# Fitting a minibinder to molybdenum cofactor biosynthesis protein A

A surface that mixes hydrophobic side chains with charges and exposed backbone poses a chemical problem: a binder must cover the oily parts without leaving buried polar groups unpaired. Here that surface, made mostly of helices and loops, belongs to molybdenum cofactor biosynthesis protein A from Megamonas, and the binder is a 71-residue minibinder. All structures and changes in binding are computed, not measured.

Target sequence: MLEIKHDINTIFVMLGQQCNLNCKYCMQHDLIIDVLPKRFIHHDIINFIKYHANKQERPIDIRFYGGEPLIYFNDIKQIVNLLKEDNVSFSIISNGKLINENIVKFFNDNNFSSVAISWDGIDSIKTRLYDVFKEKQNLLLNINNLCISGVISSFNYPNSFINSIKPFIEEYYRIHNYMINFSKDEIMDMNACHSDLRTFDYNEINKQMNILVNNIKKSFVNMETSNISLNDYLYISLFTMYCNSIQSGLNSYTRSFCGNGINVINLDLEGNLYQCHNNWIKIGDINSDYNTYILKAKELDTITLNNFNSTCKNCSILSLCKCGCPLIKQDIRKKTDFCKLRKAIYEPIINLVNEAIANNGSFY

Starting binder: MEELSLEDDIDFFEQKLAILQMIRYILRRLLERGIFKKGGKSIERKIERVEEKIEELEEIIEELEEEMEEE

Backbone model:
């Protein structure tokens, strides 16, 4: 019988569903343009977080989430103040529109382990109807542990996204003495997004992936000769991110797409527990037994296993795609470019990883 | 399907091991080049964690290989 370990990676604090942007791949409209007054935060919710943090050696990451979490900045300040002496770290995912000097100081003073700012590159005005770096570049580059988080779409292919980050590398390194961080995902629900975001040019994608692979190889050659630049480090970091994604799987059948049902808790400020931070399906509350909550969240793993057995078992990109997000049903995947896009992006990367393994971690 | 699961498990963990060994190589080379402001303490910690994962995987693979031989 398998024991459920108490080794939680993240508690998503789902502050609310309101947002202040009308992104083309999000159906939520701007209803709020400023920070809301603070709410009463019941001590039982804080005690729930403390209980879980104190049961384990590894710090739990308290990740502020929602529609746009900075609308609830006064709640964030209260939560951080009440938890700052506990075995936790703090992080946030935000569109950045509300960021000002006081908020940057708050993130830095409280040692936020990651401040992920949603930005799709130089075409963010087309995909998000807002370009946060055009408006707030100098302010954002002062954030400790800044992460630029992009979504790949028809306006934002992988090499183009990496090129969009390059102008910030030198200045960020000058300020902090370490490299800017980044992440990227592909559009998940292509059935729900605007049609111009899912009209892909696969000849261009292939060209960009060839360029990206060649730049990674060149950067490894430069790493071997001690001529490594910050651009070379960017490409090596990108490659290492993919390697970490491949190795991070928890079982042989799916390689685990996400931590829901494994090591993630999804919590709101009313004490409700959710199956996923993106589906808002209540499956418990702070009085629920932890093992019962995790088992109910594992329903997503049953969906993933069914996708594996029916469709993904022999897929060339299984090690990176991990059967995709279980919220995206097979009928949507068949009607859209969900799998085709991911194959076009991931196959060149998987081939590169396999080449590196065959050459003992080298490309020369 | 169930008989292939032991071989699939061994293949899965061996792939994971190969990737971790490559990550360790990359981190060691970056440490040697000294491009980070803080010398290498952060990279050294990452290497230690990767080495711990490698040891764990080697034990898991050995256990699975022993289980397969007993069949």
């Amino acid at each position: 019988m398998l024991e459920i370990k108490h080794d939680i990676n993240t508690i998503f604090v789902m502050l609310g569903q309101q947002c202040n942007l009308n992104c083309k791949y999000c159906m939520q409209h701007d209803l709020i343009i400023d920070v809301l007054p603070k709410r009463f935060i019941h001590h039982d919710i804080i005690n729930f977080i403390k209980y879980h943090a104190n049961k384990q050696e590894r710090p739990i990451d308290i990740r502020f989430y929602g529609g746009e979490p900075l609308i609830y900045f006064n709640d964030i300040k209260q939560i951080v103040n009440l938890l700052k002496e506990d075995n936790v770290s703090f992080s946030i995912i935000s569109n950045g529109k509300l960021i000002n000097e006081n908020i940057v100081k708050f993130f830095n003073d409280n040692n936020f382990s990651s401040v992920a700012i949603s930005w799709d590159g130089i075409d963010s005005i087309k995909t998000r109807l807002y370009d946060v770096f055009k408006e707030k570049q100098n302010l954002l580059l002062n954030i400790n542990n800044l992460c630029i988080s992009g979504v790949i779409s028809s306006f934002n292919y992988p090499n183009s996204f990496i090129n969009s980050i390059k102008p910030f590398i030198e200045e960020y390194y000058r300020i902090h003495n370490y490299m800017i961080n980044f992440s990227k995902d592909e559009i998940m629900d292509m059935n729900a997004c605007h049609s111009d975001l899912r009209t892909f040019d696969y000849n261009e994608i292939n060209k960009q992936m060839n360029i990206l692979v060649n730049n990674i190889k060149k950067s490894f050659v430069n790493m071997e000769t001690s001529n490594i630049s910050l651009n070379d480090y960017l490409y090596i970091s990108l490659f290492t991110m993919y390697c970490n994604s491949i190795q991070s799987g928890l079982n042989s059948y799916t390689r685990s797409f996400c931590g829901n049902g494994i090591n993630v808790i999804n919590l709101d400020l009313e004490g409700n527990l959710y199956q996923c931070h993106n589906n808002w399906i209540k499956i418990g509350d702070i009085n629920s037994d932890y093992n019962t909550y995790i088992l109910k969240a594992k329903e997503l793993d049953t969906i993933t296993l069914n996708n594996f057995n029916s469709t993904c078992k022999n897929c060339s990109i299984l090690s990176l795609c991990k059967c995709g997000c279980p919220l995206i049903k097979q009928d949507i995947r068949k009607k859209t470019d969900f799998c085709k896009l991911r194959k076009a992006i991931y196959e060149p990367i998987i081939n590169l990883v396999n080449e590196a393994i065959a050459n003992n971690g080298s490309f020369y | 399907m169930e008989e292939l699961s032991l071989e699939d498990d061994i293949d899965f963990f061996e792939q994971k091991l190969a990737i971790l060994q490559m990550i360790r190589y990359i981190l060691r080379r970056l440490l040697e080049r000294g491009i980070f402001k803080k010398g290498g303490k952060s990279i050294e910690r990452k290497i230690e964690r990767v080495e711990e994962k490698i040891e764990e995987l080697e034990e898991i693979i050995e256990e699975l290989e022993e289980e397969m031989e007993e069949e």

Each mutant is made from, and compared with, the working design, meaning the best binder so far.

## 1. Arg29→Lys

What happens when Arg29→Lys exchanges one positive side chain for another in the binder's first helix?

Result: Predicted binding is about the same, and Arg29 stays. Lysine keeps the contact with target Met223 but loses the salt bridge to target Glu224, suggesting that this bridge is dispensable.

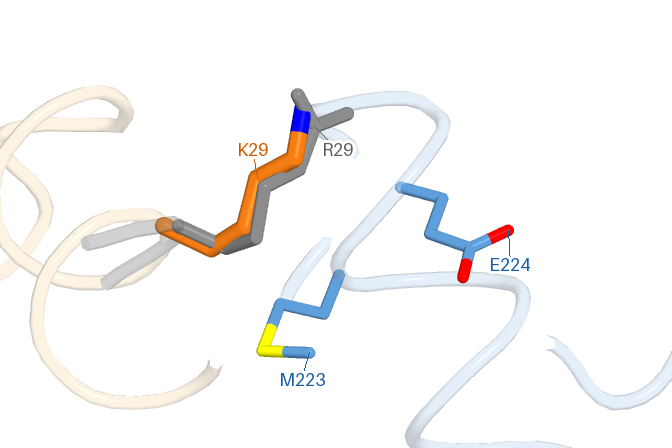
Arg29→Lys beside target Met223 and Glu224, with the old side chain gray, the new one orange and target residues blue. The close-ups each come from a single predicted structure, whose polar contacts are dashed; only those that persist from model to model count as bonds in the text.

## 2. Lys16→Asn

How does the first helix respond to the shorter, neutral side chain of Lys16→Asn?

Result: Predicted affinity hardly moves, so Lys16 remains. Lysine hydrogen-bonds to the backbone of target Gln247 and Gly249, whereas asparagine only grazes target Ser319 and Lys322. The binder shifts, and new contacts, including a salt bridge from its Asp9 to target Arg255, may compensate.

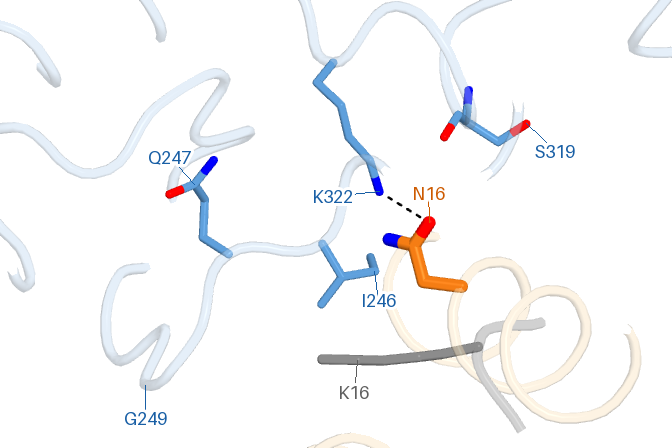
Lys16→Asn with target Gln247, Gly249, Ser319 and Lys322.

## 3. Phe36→Tyr

Does adding a hydroxyl in the binder's loop, through Phe36→Tyr, matter?

Result: The predicted effect is neutral, and the mutation is not kept. Either ring rests against target Tyr233. Tyrosine also reaches target Tyr173, with no evident benefit.

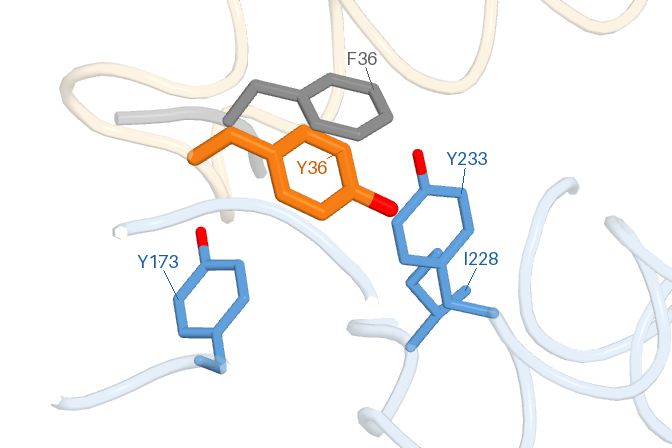
Phe36→Tyr among target Tyr173, Ile228 and Tyr233.

## 4. Arg29→Glu

What follows when Arg29→Glu reverses a charge in the first helix?

Result: The mutant is predicted to bind more weakly and is dropped. Contact with target Met223 survives, but the salt bridge to target Glu224 goes. Since lysine loses that bridge harmlessly, the likelier cause is placing a negative charge near Glu224.

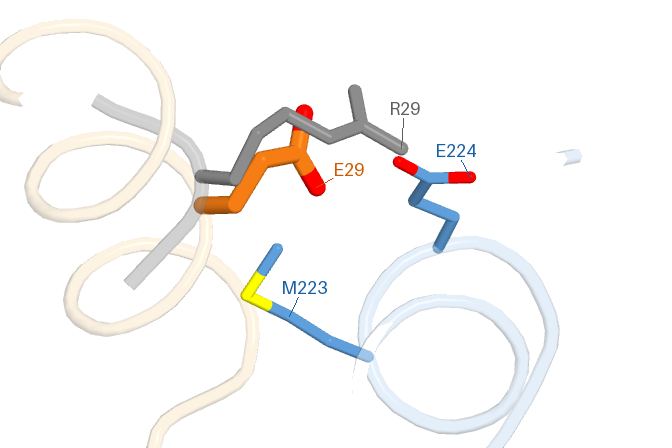
Arg29→Glu beside target Met223 and Glu224.

## 5. Ile19→Trp

What does a large aromatic ring do midway along the first helix, in Ile19→Trp?

Result: Predicted binding is far weaker, and Ile19 stays. Isoleucine nestles among target Cys243, Ile246 and Gln247. The tryptophan mutant cannot be placed reliably, so its contacts are unknown, but the ring may be too bulky for this space.

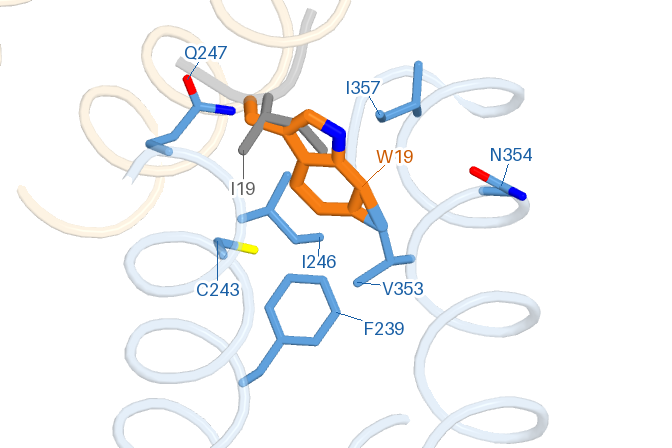
Ile19→Trp with target Cys243, Ile246, Gln247, Val353 and Ile357.

## 6. Ile35→Leu

Is the binder's loop sensitive to the altered branching of Ile35→Leu?

Result: Predicted affinity is similar, leaving the working design as it is. Leucine preserves the backbone hydrogen bond to target Tyr173 and the contact with target Ile228. It no longer touches target Tyr233, apparently at little cost.

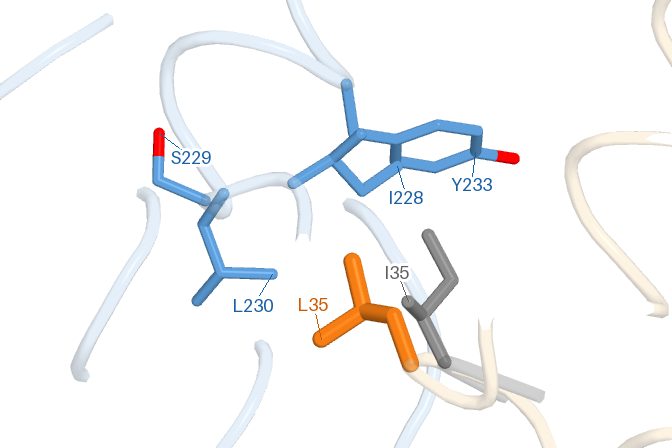
Ile35→Leu near target Ile228 and Tyr233.

## 7. Ala18→Leu

What comes of enlarging a small first-helix residue with Ala18→Leu?

Result: Predicted binding is essentially unchanged, so alanine is retained. Leucine leans against target Ile357, which alanine only brushes. Losses elsewhere, including the contacts of binder Phe12 and Gln15 with target Arg255, may offset the added hydrophobic contact.

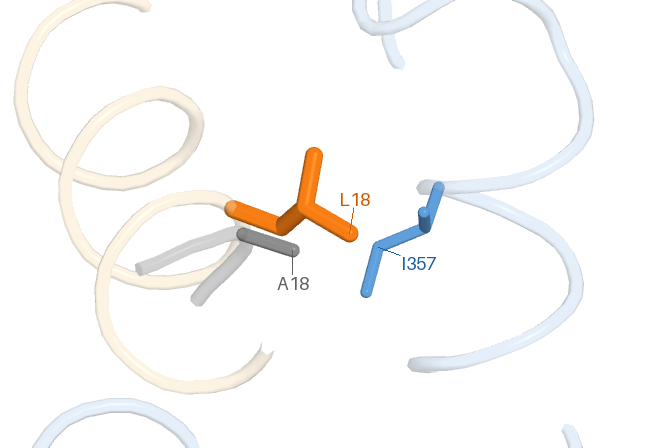
Ala18→Leu next to target Ile357.

## 8. Asp8→Glu and Ile23→His

How do Asp8→Glu and Ile23→His fare together in the first helix?

Result: Predicted affinity is much lower, and neither is kept. Binder position 8 stays marginal, skimming target Ser252 before and Lys313 after. Binder Ile23 lies against target Cys243 and Asn244, while histidine meets Thr240 and hydrogen-bonds to Asn244 as the binder shifts. A polar ring may suit this spot poorly despite that bond, although the mutations are not tested separately.

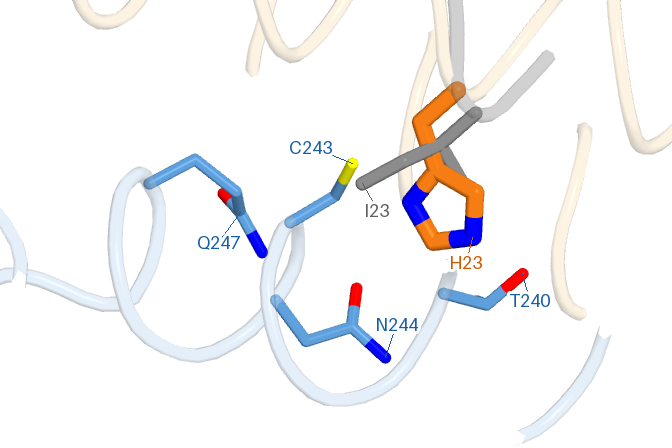
Ile23→His with target Thr240, Cys243 and Asn244.

## 9. Met1→Leu

Does Met1→Leu, at the binder's amino terminus, make a difference?

Result: The mutant is predicted to bind about as tightly and is set aside. Methionine makes glancing contact with target Asn309 and Lys313, whereas leucine settles against target Tyr253 and Leu305. A chain end may be too mobile to profit from such packing.

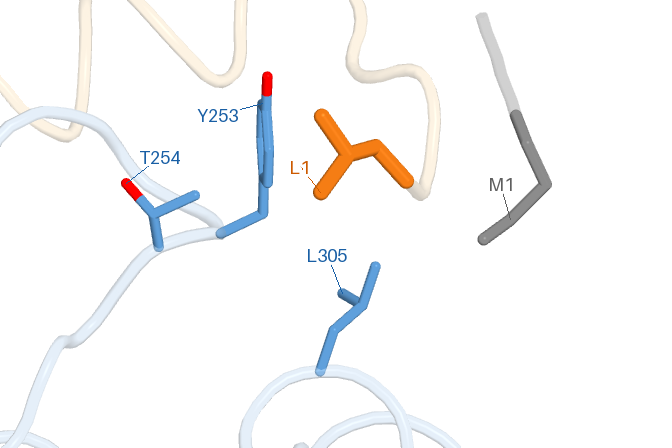
Met1→Leu near target Tyr253 and Leu305, with the old binder overlaid on the new pose.

## 10. Asp9→Asn and Phe12→Leu

What if Asp9→Asn and Phe12→Leu remove a charge and a ring early in the first helix?

Result: The predicted effect is strongly negative, so both are discarded. Binder position 9 loses its hydrogen bond to target Ser252. Binder Phe12 spreads across target Gly249, Asn251, Ser252 and Arg255, while leucine reaches only Leu250. Mutant 2 loses the same hydrogen bond without penalty, which points toward the missing ring but does not isolate it.

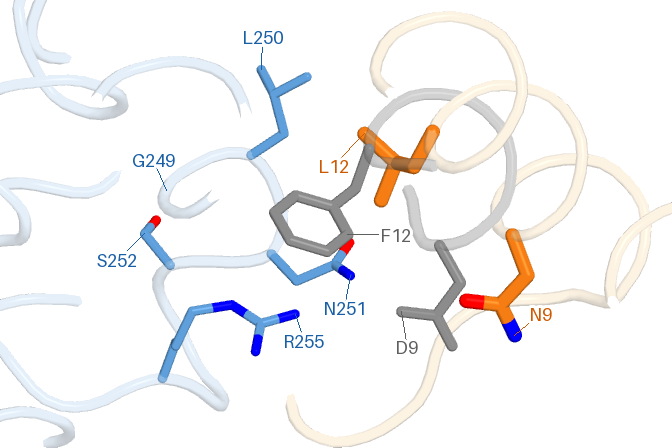
Phe12→Leu and Asp9→Asn with target Gly249, Leu250, Asn251, Ser252 and Arg255.

## 11. Lys16→Ile and Ile26→Glu

What happens when Lys16→Ile and Ile26→Glu remove one first-helix charge and introduce another?

Result: This mutant is predicted to bind far more weakly and is not carried forward. In a shifted pose, binder Ile16 touches target Ile246 and lacks lysine's hydrogen bonds. Binder Ile26 sits against target Phe220 and Phe239; glutamate keeps Phe220, trades Phe239 for Met223 and approaches the target's negative Glu224. Partial charge burial and repulsion plausibly hurt, though Ile16 may contribute.

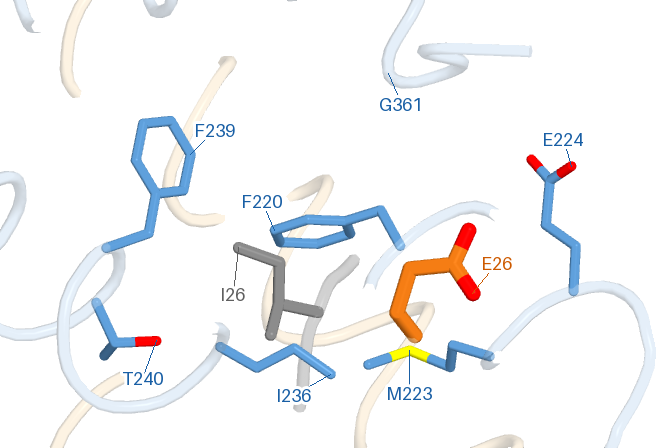
Ile26→Glu among target Phe220, Met223, Glu224 and Phe239.

## 12. Lys38→His

How does Lys38→His, exchanging a flexible chain for a ring, play out in the binder's loop?

Result: Predicted binding is stronger, and this mutant becomes the working design. Lysine has no lasting partner, whereas histidine lies against target Tyr233 and hydrogen-bonds to it, which may anchor the loop. Binder Arg33 also gains a hydrogen bond to the backbone of target Ser226, while binder Asp9 and Gln15 lose their bonds to the target.

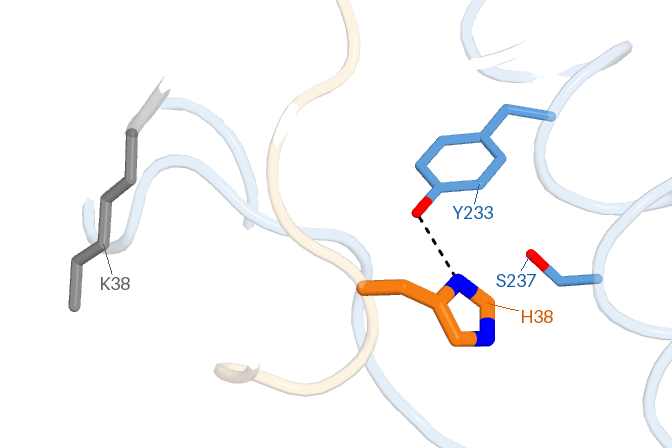
Lys38→His near target Tyr233 and Ser237, with the old binder overlaid on the new pose.

## 13. Leu30→Phe

With His38 in place, what does Leu30→Phe do late in the first helix?

Result: Predicted affinity stays level, and Leu30 remains. In the working design, leucine contacts target Tyr233; phenylalanine adds target Met223, Ile228 and Ile236. The contacts do not explain why this wider coverage brings no gain.

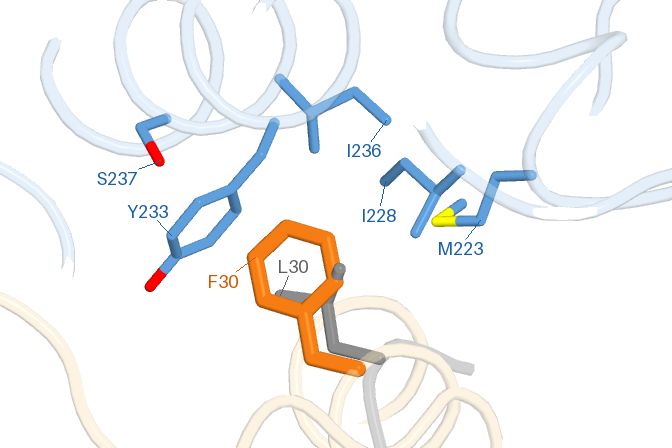
Leu30→Phe among target Met223, Ile228, Tyr233 and Ile236.

## 14. Arg33→His and Lys53→Asn

What is the effect of pairing Arg33→His in the first helix with Lys53→Asn in the second?

Result: The mutant is predicted to bind more tightly, and both mutations are kept. Arginine hydrogen-bonds to the backbone of target Met223, Glu224 and Ser226. Histidine retains the Met223 bond and fits against target Met223, Asn227 and Ile228. Binder position 53 loses a faint contact with target Gln247, and binder Asp9 regains its bond to target Ser252. Histidine's packing is a plausible explanation, but neither mutation is tested alone.

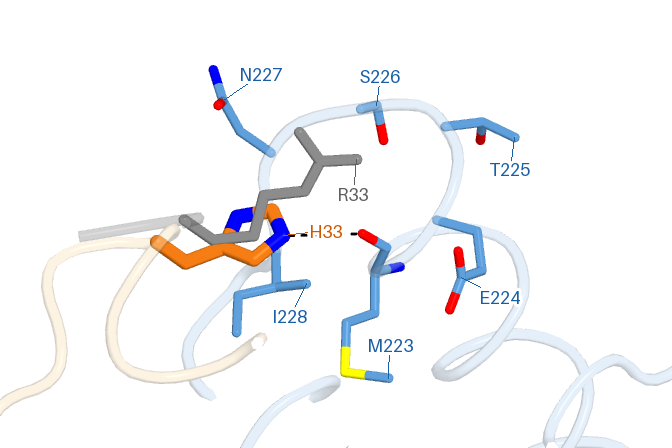
Arg33→His with target Met223, Glu224, Ser226, Asn227 and Ile228.

## The final design

The best design combines Arg33→His, Lys38→His and Lys53→Asn. Its predicted affinity is far higher than the starting binder's, and its interface is modelled with confidence.

Final binder: MEELSLEDDIDFFEQKLAILQMIRYILRRLLEHGIFKHGGKSIERKIERVEENIEELEEIIEELEEEMEEE

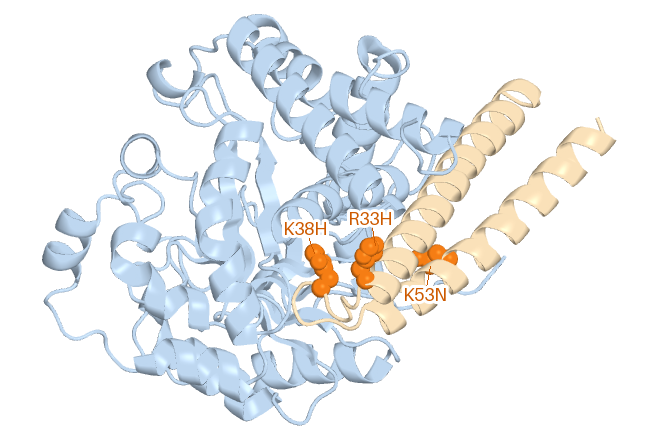
The final complex, with the target pale blue, the binder pale orange and side chains that differ from the start as orange spheres.

## What this target wants

The predictions favor a helix with a hydrophobic face. Binder Ile19 and Ile23 meet the target around Cys243, while binder Met22 and Ile26 cover target Phe239 and its surroundings. Medium-sized nonpolar side chains appear to suit this stretch, with an aromatic ring at binder position 12 spanning the target loop from Gly249 to Ser252.

Farther along, the predictions favor side chains that both pack and hydrogen-bond: binder His38 at target Tyr233 and, less certainly, binder His33 at target Met223. Extra contact alone, at binder positions 1, 18, 30 or 36, brings no predicted gain.

On the binder, the predictions argue against tryptophan at position 19 and a negative charge at 29, where arginine or lysine serves. The paired mutants also suggest avoiding glutamate at 26, histidine at 23 and loss of the ring at 12.